Researcher: The target is a nuclear transport factor 2 family protein from Paenibacillus.

Target sequence: MDNMQKEALIRQYIDAYNNFDIEGMLSVLHPNIVFRNYSNNVMEVETTGIEQFRQLARQGAKLFAQRCQTVEEIQAADSGMKATIEFEGVLADGMPNGLKAGSRINLKGLSLFEFKDGRISLIEDYS

Starting antibody Fv: VH: QVQLVQSGAEVKKPGASVKVSCKASGYTDTFVTINWMRQAPGQGLEWMGWILTLFETEKYADKFQGRVTFTLDTSISTAYMELSRLRSDDTAVYYCARRFLFFSPLDYWGQGTLVTVSS VL: DVVMTQSPLSLPVTLGQPASISCRSSQSNSESFGNNHVHWYLQKPGQSPQLLIYKNSFRDSGVPDRFSGSGSGTDFTLKISRVEAEDVGVYYCMQNNQNPITFGQGTKLEIK

Structure prediction before any mutation:
Amino acid sequence: MDNMQKEALIRQYIDAYNNFDIEGMLSVLHPNIVFRNYSNNVMEVETTGIEQFRQLARQGAKLFAQRCQTVEEIQAADSGMKATIEFEGVLADGMPNGLKAGSRINLKGLSLFEFKDGRISLIEDYS
Amino acid sequence: QVQLVQSGAEVKKPGASVKVSCKASGYTDTFVTINWMRQAPGQGLEWMGWILTLFETEKYADKFQGRVTFTLDTSISTAYMELSRLRSDDTAVYYCARRFLFFSPLDYWGQGTLVTVSS
Amino acid sequence: DVVMTQSPLSLPVTLGQPASISCRSSQSNSESFGNNHVHWYLQKPGQSPQLLIYKNSFRDSGVPDRFSGSGSGTDFTLKISRVEAEDVGVYYCMQNNQNPITFGQGTKLEIK
């Protein structure tokens, strides 16, 4: 796959995410997809395979009434692609630390993507 | 609103084990970690580790690796901390606290469980 | 491990006067992607710790606006603009930018 094809998969994945389209997200993933979430330089979540990823994606979608990942930059990396992401979300229900339904959350982060057999095989989110 | 209610005080002999419970109302199957801390008499707070409620994935502080085990019973929304091979310097108040991913703080704390280890 | 060093460790304050507590990190709590992972807790006598300030400067729900947090890099400050009797206890800063999570040694605030 060339870098234009890799970028197209990333943008398709993010578009599905923004539309709450879980099956759309899964459609660009390798069956053996590994997802990792790093917060505070610590891996807090890891999934392996489509079914664990589906479960995580469903739970994540339920947190927000609105969500949007905006890609600020995508560039090649040694093992794949990396994307600088700006996240905006509106909470669906009450949340920790006193946040309420309708509260807006803004975060910046970095996502690393690897590819195998024409599909995304690794997603690592850093925030 | 989230409440964390811990089991009662315990007195143990050196070499025994203790299991402290932490019952949570609310988020036990999403992006929450239950963290465990302890506070020895007259001392500050020491983090022992966490368990992620969604997949029961654990992280232990190096000091406690091999002696502490975190478990979860999602059917009753209860987390457990078991500390084995107790020593007198394990005498402390043990706290559970919740952390929601992406927000960093330990936002809700249990009331604490005094564990006294004496011969 | 990241060491969080508080100053002062004992803070007698006249009722109604301001108070300030300093917390210094042994490593930068770098604002990875603009996020700050330093938090402040109050442990009142006989109670568990309670969250006051999260991510350096955000007050938890129900915390009076006389409490404020500020700082960056390695240096962080909690301020109380006007101390009240209910503010007595031990204040802790905490970082969770890296494991292990570490707390400052505590600052005991007393009314003199």

Modeller: Every structure and every effect on binding here is computed rather than measured.

Researcher: Numbering each chain sequentially, with H: for heavy, L: for light and target residues unprefixed, what does H:F31A in CDR-H1 do?

Modeller: The starting design has no reliable pose, so the phenylalanine's contacts are unknown. The mutant ranks far higher and becomes the best design so far. Alanine grazes L56 and Q59, suggesting that a ring crowds this helix.

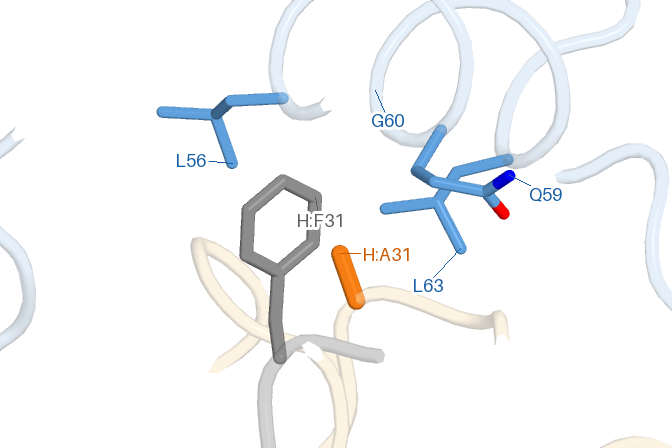
H:F31A, old side chain gray and new orange, with target L56, Q59, G60 and L63 in blue. In every panel, a dashed line is a polar contact in that particular model; the text follows the consensus of the predictions, so the two can differ.

Researcher: And H:R99N in CDR-H3, where arginine forms a salt bridge with E44?

Modeller: Predicted affinity falls sharply, and the pose becomes uncertain. Short, neutral asparagine cannot replace a charge pair that probably anchors the loop.

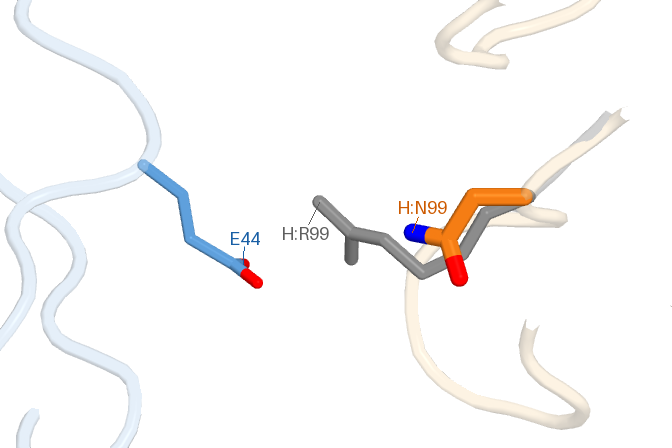
H:R99N laid onto the earlier pose, beside E44.

Researcher: L:Q98 in CDR-L3 brushes N40 and V42. What about L:Q98D?

Modeller: It ranks about level and is not kept. Aspartate skims N41 and V42, and added contacts elsewhere bring no clear benefit. The position seems peripheral.

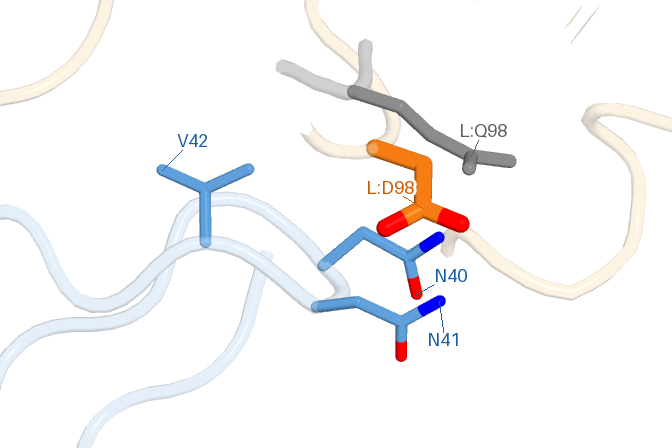
L:Q98D with N40, N41 and V42.

Researcher: What of H:F100K, L:N35M and L:K55I together? The phenylalanine touches L63, both light residues touch L107, and L:N35 hydrogen-bonds to K108's backbone.

Modeller: Predicted affinity hardly changes, so none is kept. Lysine meets L63 and D93, methionine keeps L107 without the hydrogen bond, and isoleucine only grazes L107. Gains and losses may cancel.

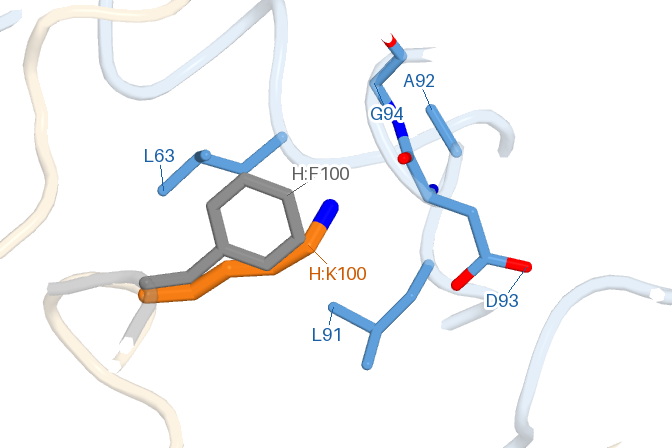
H:F100K near L63, L91 and D93.

Researcher: And H:D29S, H:F100I and H:Y108M? The aspartate's backbone hydrogen-bonds to Q59, the phenylalanine rests against L63, and the tyrosine has no lasting target contact.

Modeller: The modelled interaction gets much stronger, and all three carry forward. In a shifted pose, serine hydrogen-bonds to Q59's backbone and contacts K62 and L63, while H:T30 gains hydrogen bonds to Q59. Isoleucine keeps L63, and methionine stays off the interface. CDR-H1 may fit the helix better, but no single edit can take the credit.

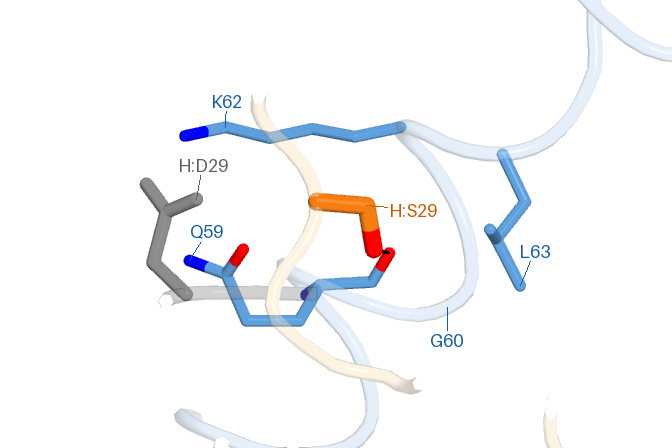
H:D29S near Q59, K62 and L63, with the old binder laid onto the new pose.

Researcher: L:D60 in CDR-L2 just reaches S103. How does L:D60V fare?

Modeller: About the same, so aspartate stays. Valine meets G98 and L99, a gain perhaps offset by losing the salt bridge between H:R98 and D93.

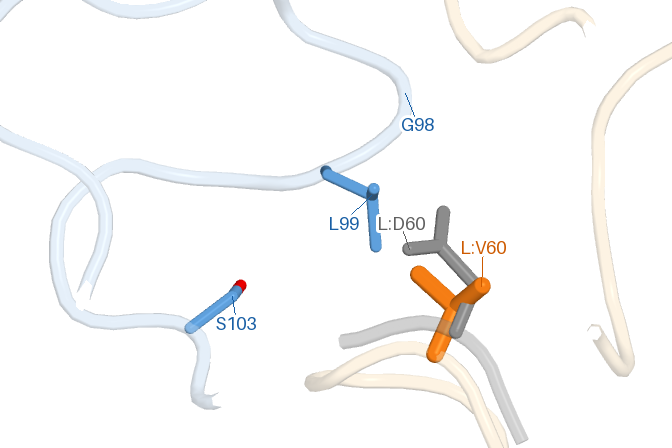
L:D60V with G98, L99 and S103.

Researcher: What about H:L54Y in CDR-H2, where leucine lies against Q55 and L56?

Modeller: It scores far below the best design so far. Tyrosine keeps both contacts and hydrogen-bonds to the Q52 and L56 backbones, but H:F102 loses L56 and H:S29 loses K62. Its bulk probably disturbs the neighboring loops.

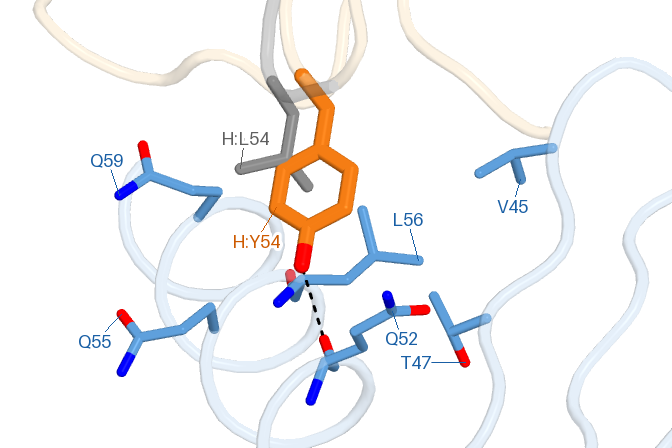
H:L54Y beside Q52, Q55 and L56.

Researcher: And H:Y27F, H:R99S and H:I100E? The old residues respectively graze D93, pair with E44 and touch L63.

Modeller: This mutant ranks far lower and has no dependable pose. Losing the arginine again is a plausible cause, though a charge beside hydrophobic L63 could contribute.

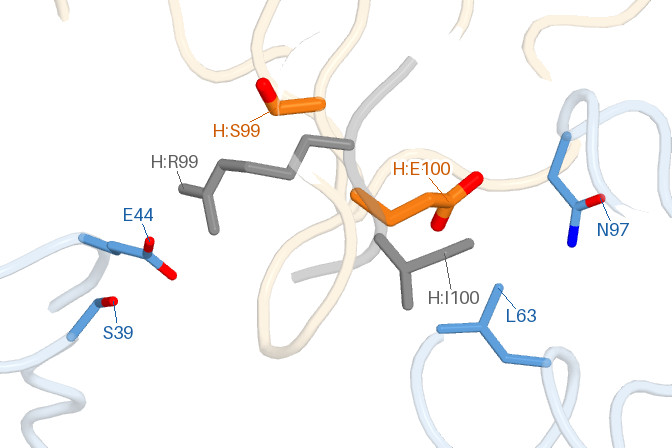
H:I100E and H:R99S with E44 and L63.

Researcher: H:S29 and H:T30 hydrogen-bond to Q59, and H:R98 pairs with D93. What happens with H:S29V, H:T30Y and H:R98K?

Modeller: The modelled interaction gets much weaker. The pose moves, with tyrosine against K62, L63, M95 and P96, valine grazing Q59, and lysine grazing P96. The new packing apparently cannot repay the lost polar bonds, though the edits' effects cannot be separated.

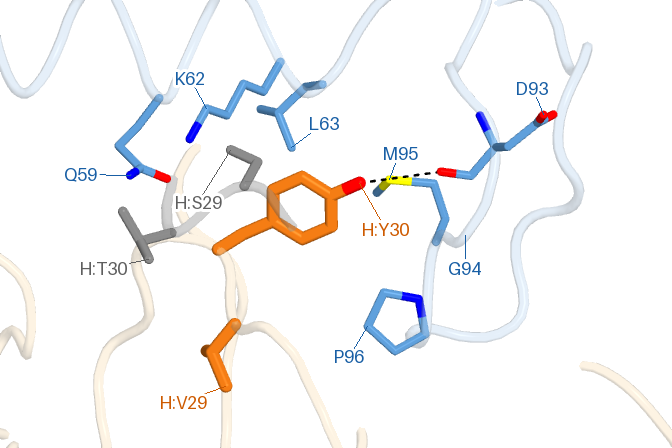
H:T30Y and H:S29V near Q59, K62, L63, M95 and P96.

Researcher: H:P105 in CDR-H3 makes no consistent target contact. What does H:P105Q do?

Modeller: Predicted affinity rises, making this the best design so far. Glutamine only brushes I105, but H:F103 gains F87 and N106, and H:G26 forms a backbone hydrogen bond with G94, while H:L101 loses E44 and V45. Removing proline's constraint may let the loop settle better.

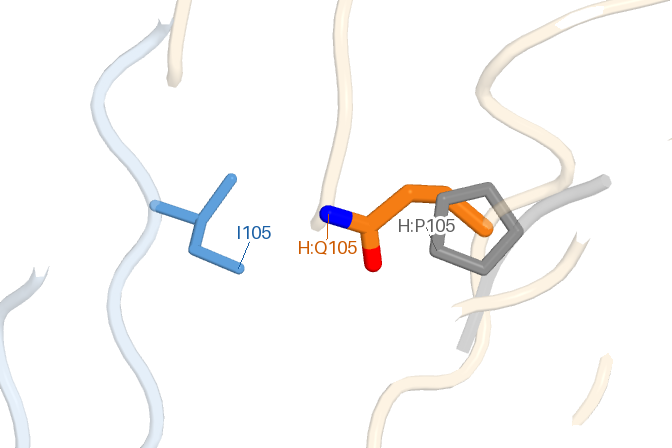
H:P105Q beside I105.

Researcher: And L:S32R in CDR-L1, where serine hydrogen-bonds to S127's backbone?

Modeller: The ranking holds steady, and serine stays. Arginine preserves that bond and lies along N40 and S127, but L:N96 loses a hydrogen bond to N40, possibly an even trade.

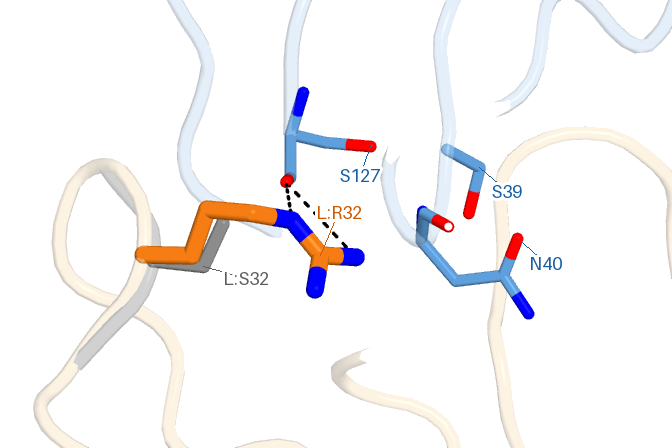
L:S32R with S39, N40 and S127.

Researcher: What about L:H37F, L:D60A and L:Q98D? The old contacts are faint: histidine with N40, L107 and S127, aspartate with S103, and glutamine with N40.

Modeller: The mutant ranks lower. Phenylalanine settles against L107 and S127, alanine loses contact, and aspartate skims N40 and N41. The H:G26 bond to G94 also goes, but the contacts don't clearly explain the drop.

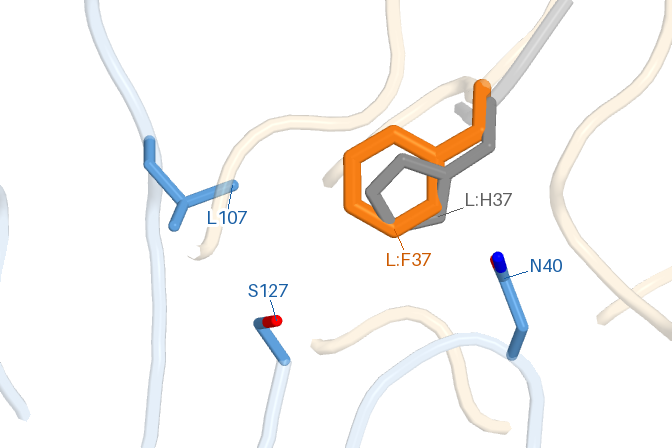
L:H37F with N40, L107 and S127.

Researcher: H:F102 sits against F35, N37, V45 and L56. How does H:F102Y compare?

Modeller: Predicted affinity is essentially unchanged, so phenylalanine remains. Tyrosine keeps F35 and N37, and its backbone hydrogen-bonds to E44 and S127, perhaps compensating for reduced hydrophobic contact.

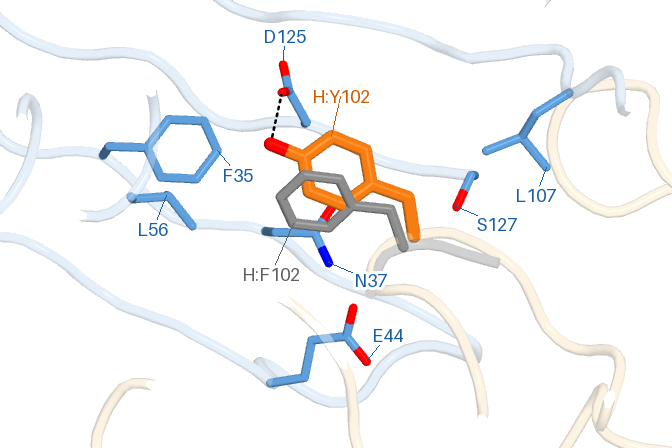
H:F102Y among F35, N37, E44 and S127.

Researcher: And H:F55P in CDR-H2, where the ring covers V45 and T47?

Modeller: Predicted affinity falls steeply. Proline meets T47, Q52, Q55 and L56 in a shifted pose, and CDR-H1 loses hydrogen bonds to Q59 and G94. Losing the ring or constraining the backbone could be responsible.

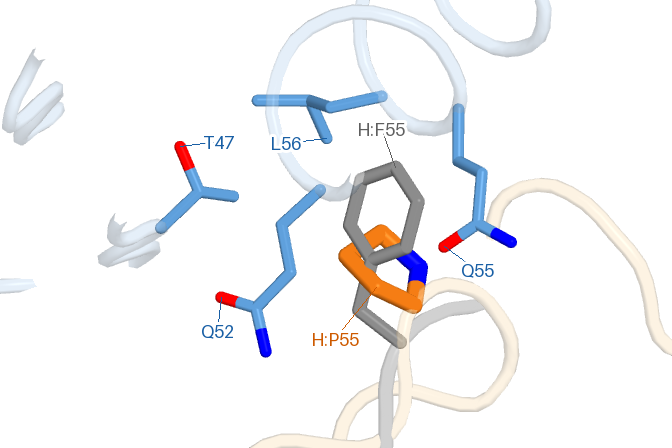
H:F55P near T47, Q52, Q55 and L56, with the old binder laid onto the new pose.

Researcher: H:A31 now rests against Q59. What does H:A31W do?

Modeller: It ranks far lower. Tryptophan spreads across L56, Q59, G60 and L63, while H:F102 loses L56 and H:S29 loses K62. Like the original phenylalanine, it seems too large here.

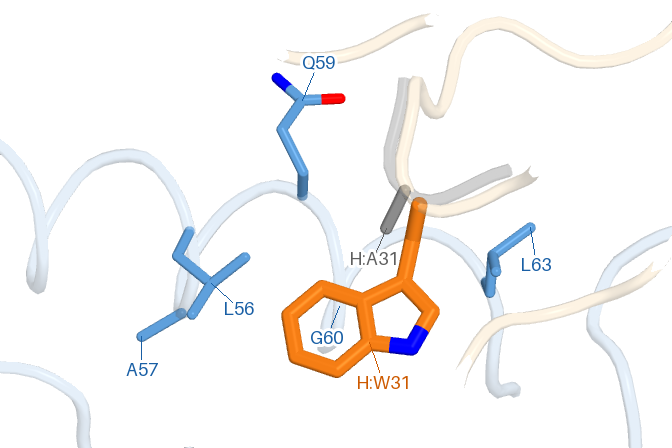
H:A31W beside L56, Q59, G60 and L63.

Researcher: What of H:Y27N in CDR-H1, where tyrosine lightly touches D93?

Modeller: It scores about level and is not kept. Asparagine grazes K62 instead. The H:G26 bond to G94 disappears, suggesting that it is dispensable.

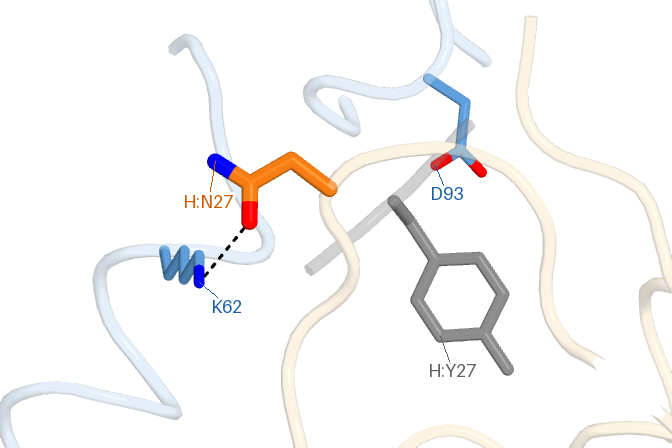
H:Y27N with K62 and D93.

Researcher: And H:S29N, where serine hydrogen-bonds to Q59's backbone and contacts K62 and L63?

Modeller: The modelled interaction gets weaker. Asparagine adds a hydrogen bond to Q59 but loses K62, and H:T30 no longer nestles against Q59. The smaller serine probably fits better.

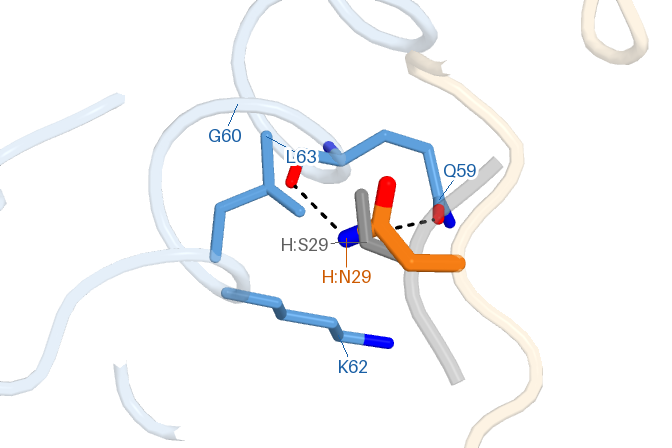
H:S29N near Q59, K62 and L63.

Researcher: Which design is best overall?

Modeller: The one carrying H:D29S, H:F31A, H:F100I, H:P105Q and H:Y108M. It ranks far above the start, with a confidently predicted interface.

Its sequence: VH: QVQLVQSGAEVKKPGASVKVSCKASGYTSTAVTINWMRQAPGQGLEWMGWILTLFETEKYADKFQGRVTFTLDTSISTAYMELSRLRSDDTAVYYCARRILFFSQLDMWGQGTLVTVSS VL: DVVMTQSPLSLPVTLGQPASISCRSSQSNSESFGNNHVHWYLQKPGQSPQLLIYKNSFRDSGVPDRFSGSGSGTDFTLKISRVEAEDVGVYYCMQNNQNPITFGQGTKLEIK

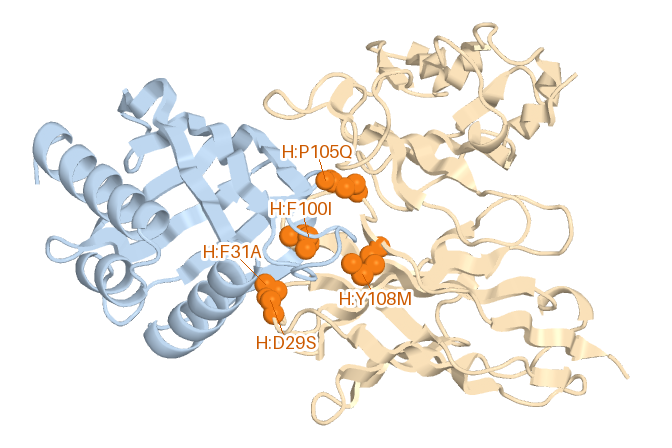
The final complex, target pale blue and binder pale orange, with side chains changed from the start as orange spheres.

Researcher: What does this target want from a binder?

Modeller: The predictions favor small residues against the helix around Q59: alanine at H:31, with serine at H:29 and threonine at H:30 for hydrogen bonding. They favor arginine at H:99 opposite E44. H:R98 pairs with D93, though the evidence that it matters is weaker.

Hydrophobic patches suit leucine at H:54 against L56 and phenylalanine at H:55 over V45. H:I100 covers L63 and L91, H:F103 covers F87, I105 and L107, and either phenylalanine or tyrosine serves at H:102. The light chain adds hydrogen bonds to N40, N106, K108 and S127, and tolerates several edits without clear gain.

The predictions disfavor large rings at H:31, tyrosine at H:54, asparagine at H:29, proline at H:55 or H:105, and losing H:R99. Extra contacts at one position appear to be worth little when they unseat the neighboring loops.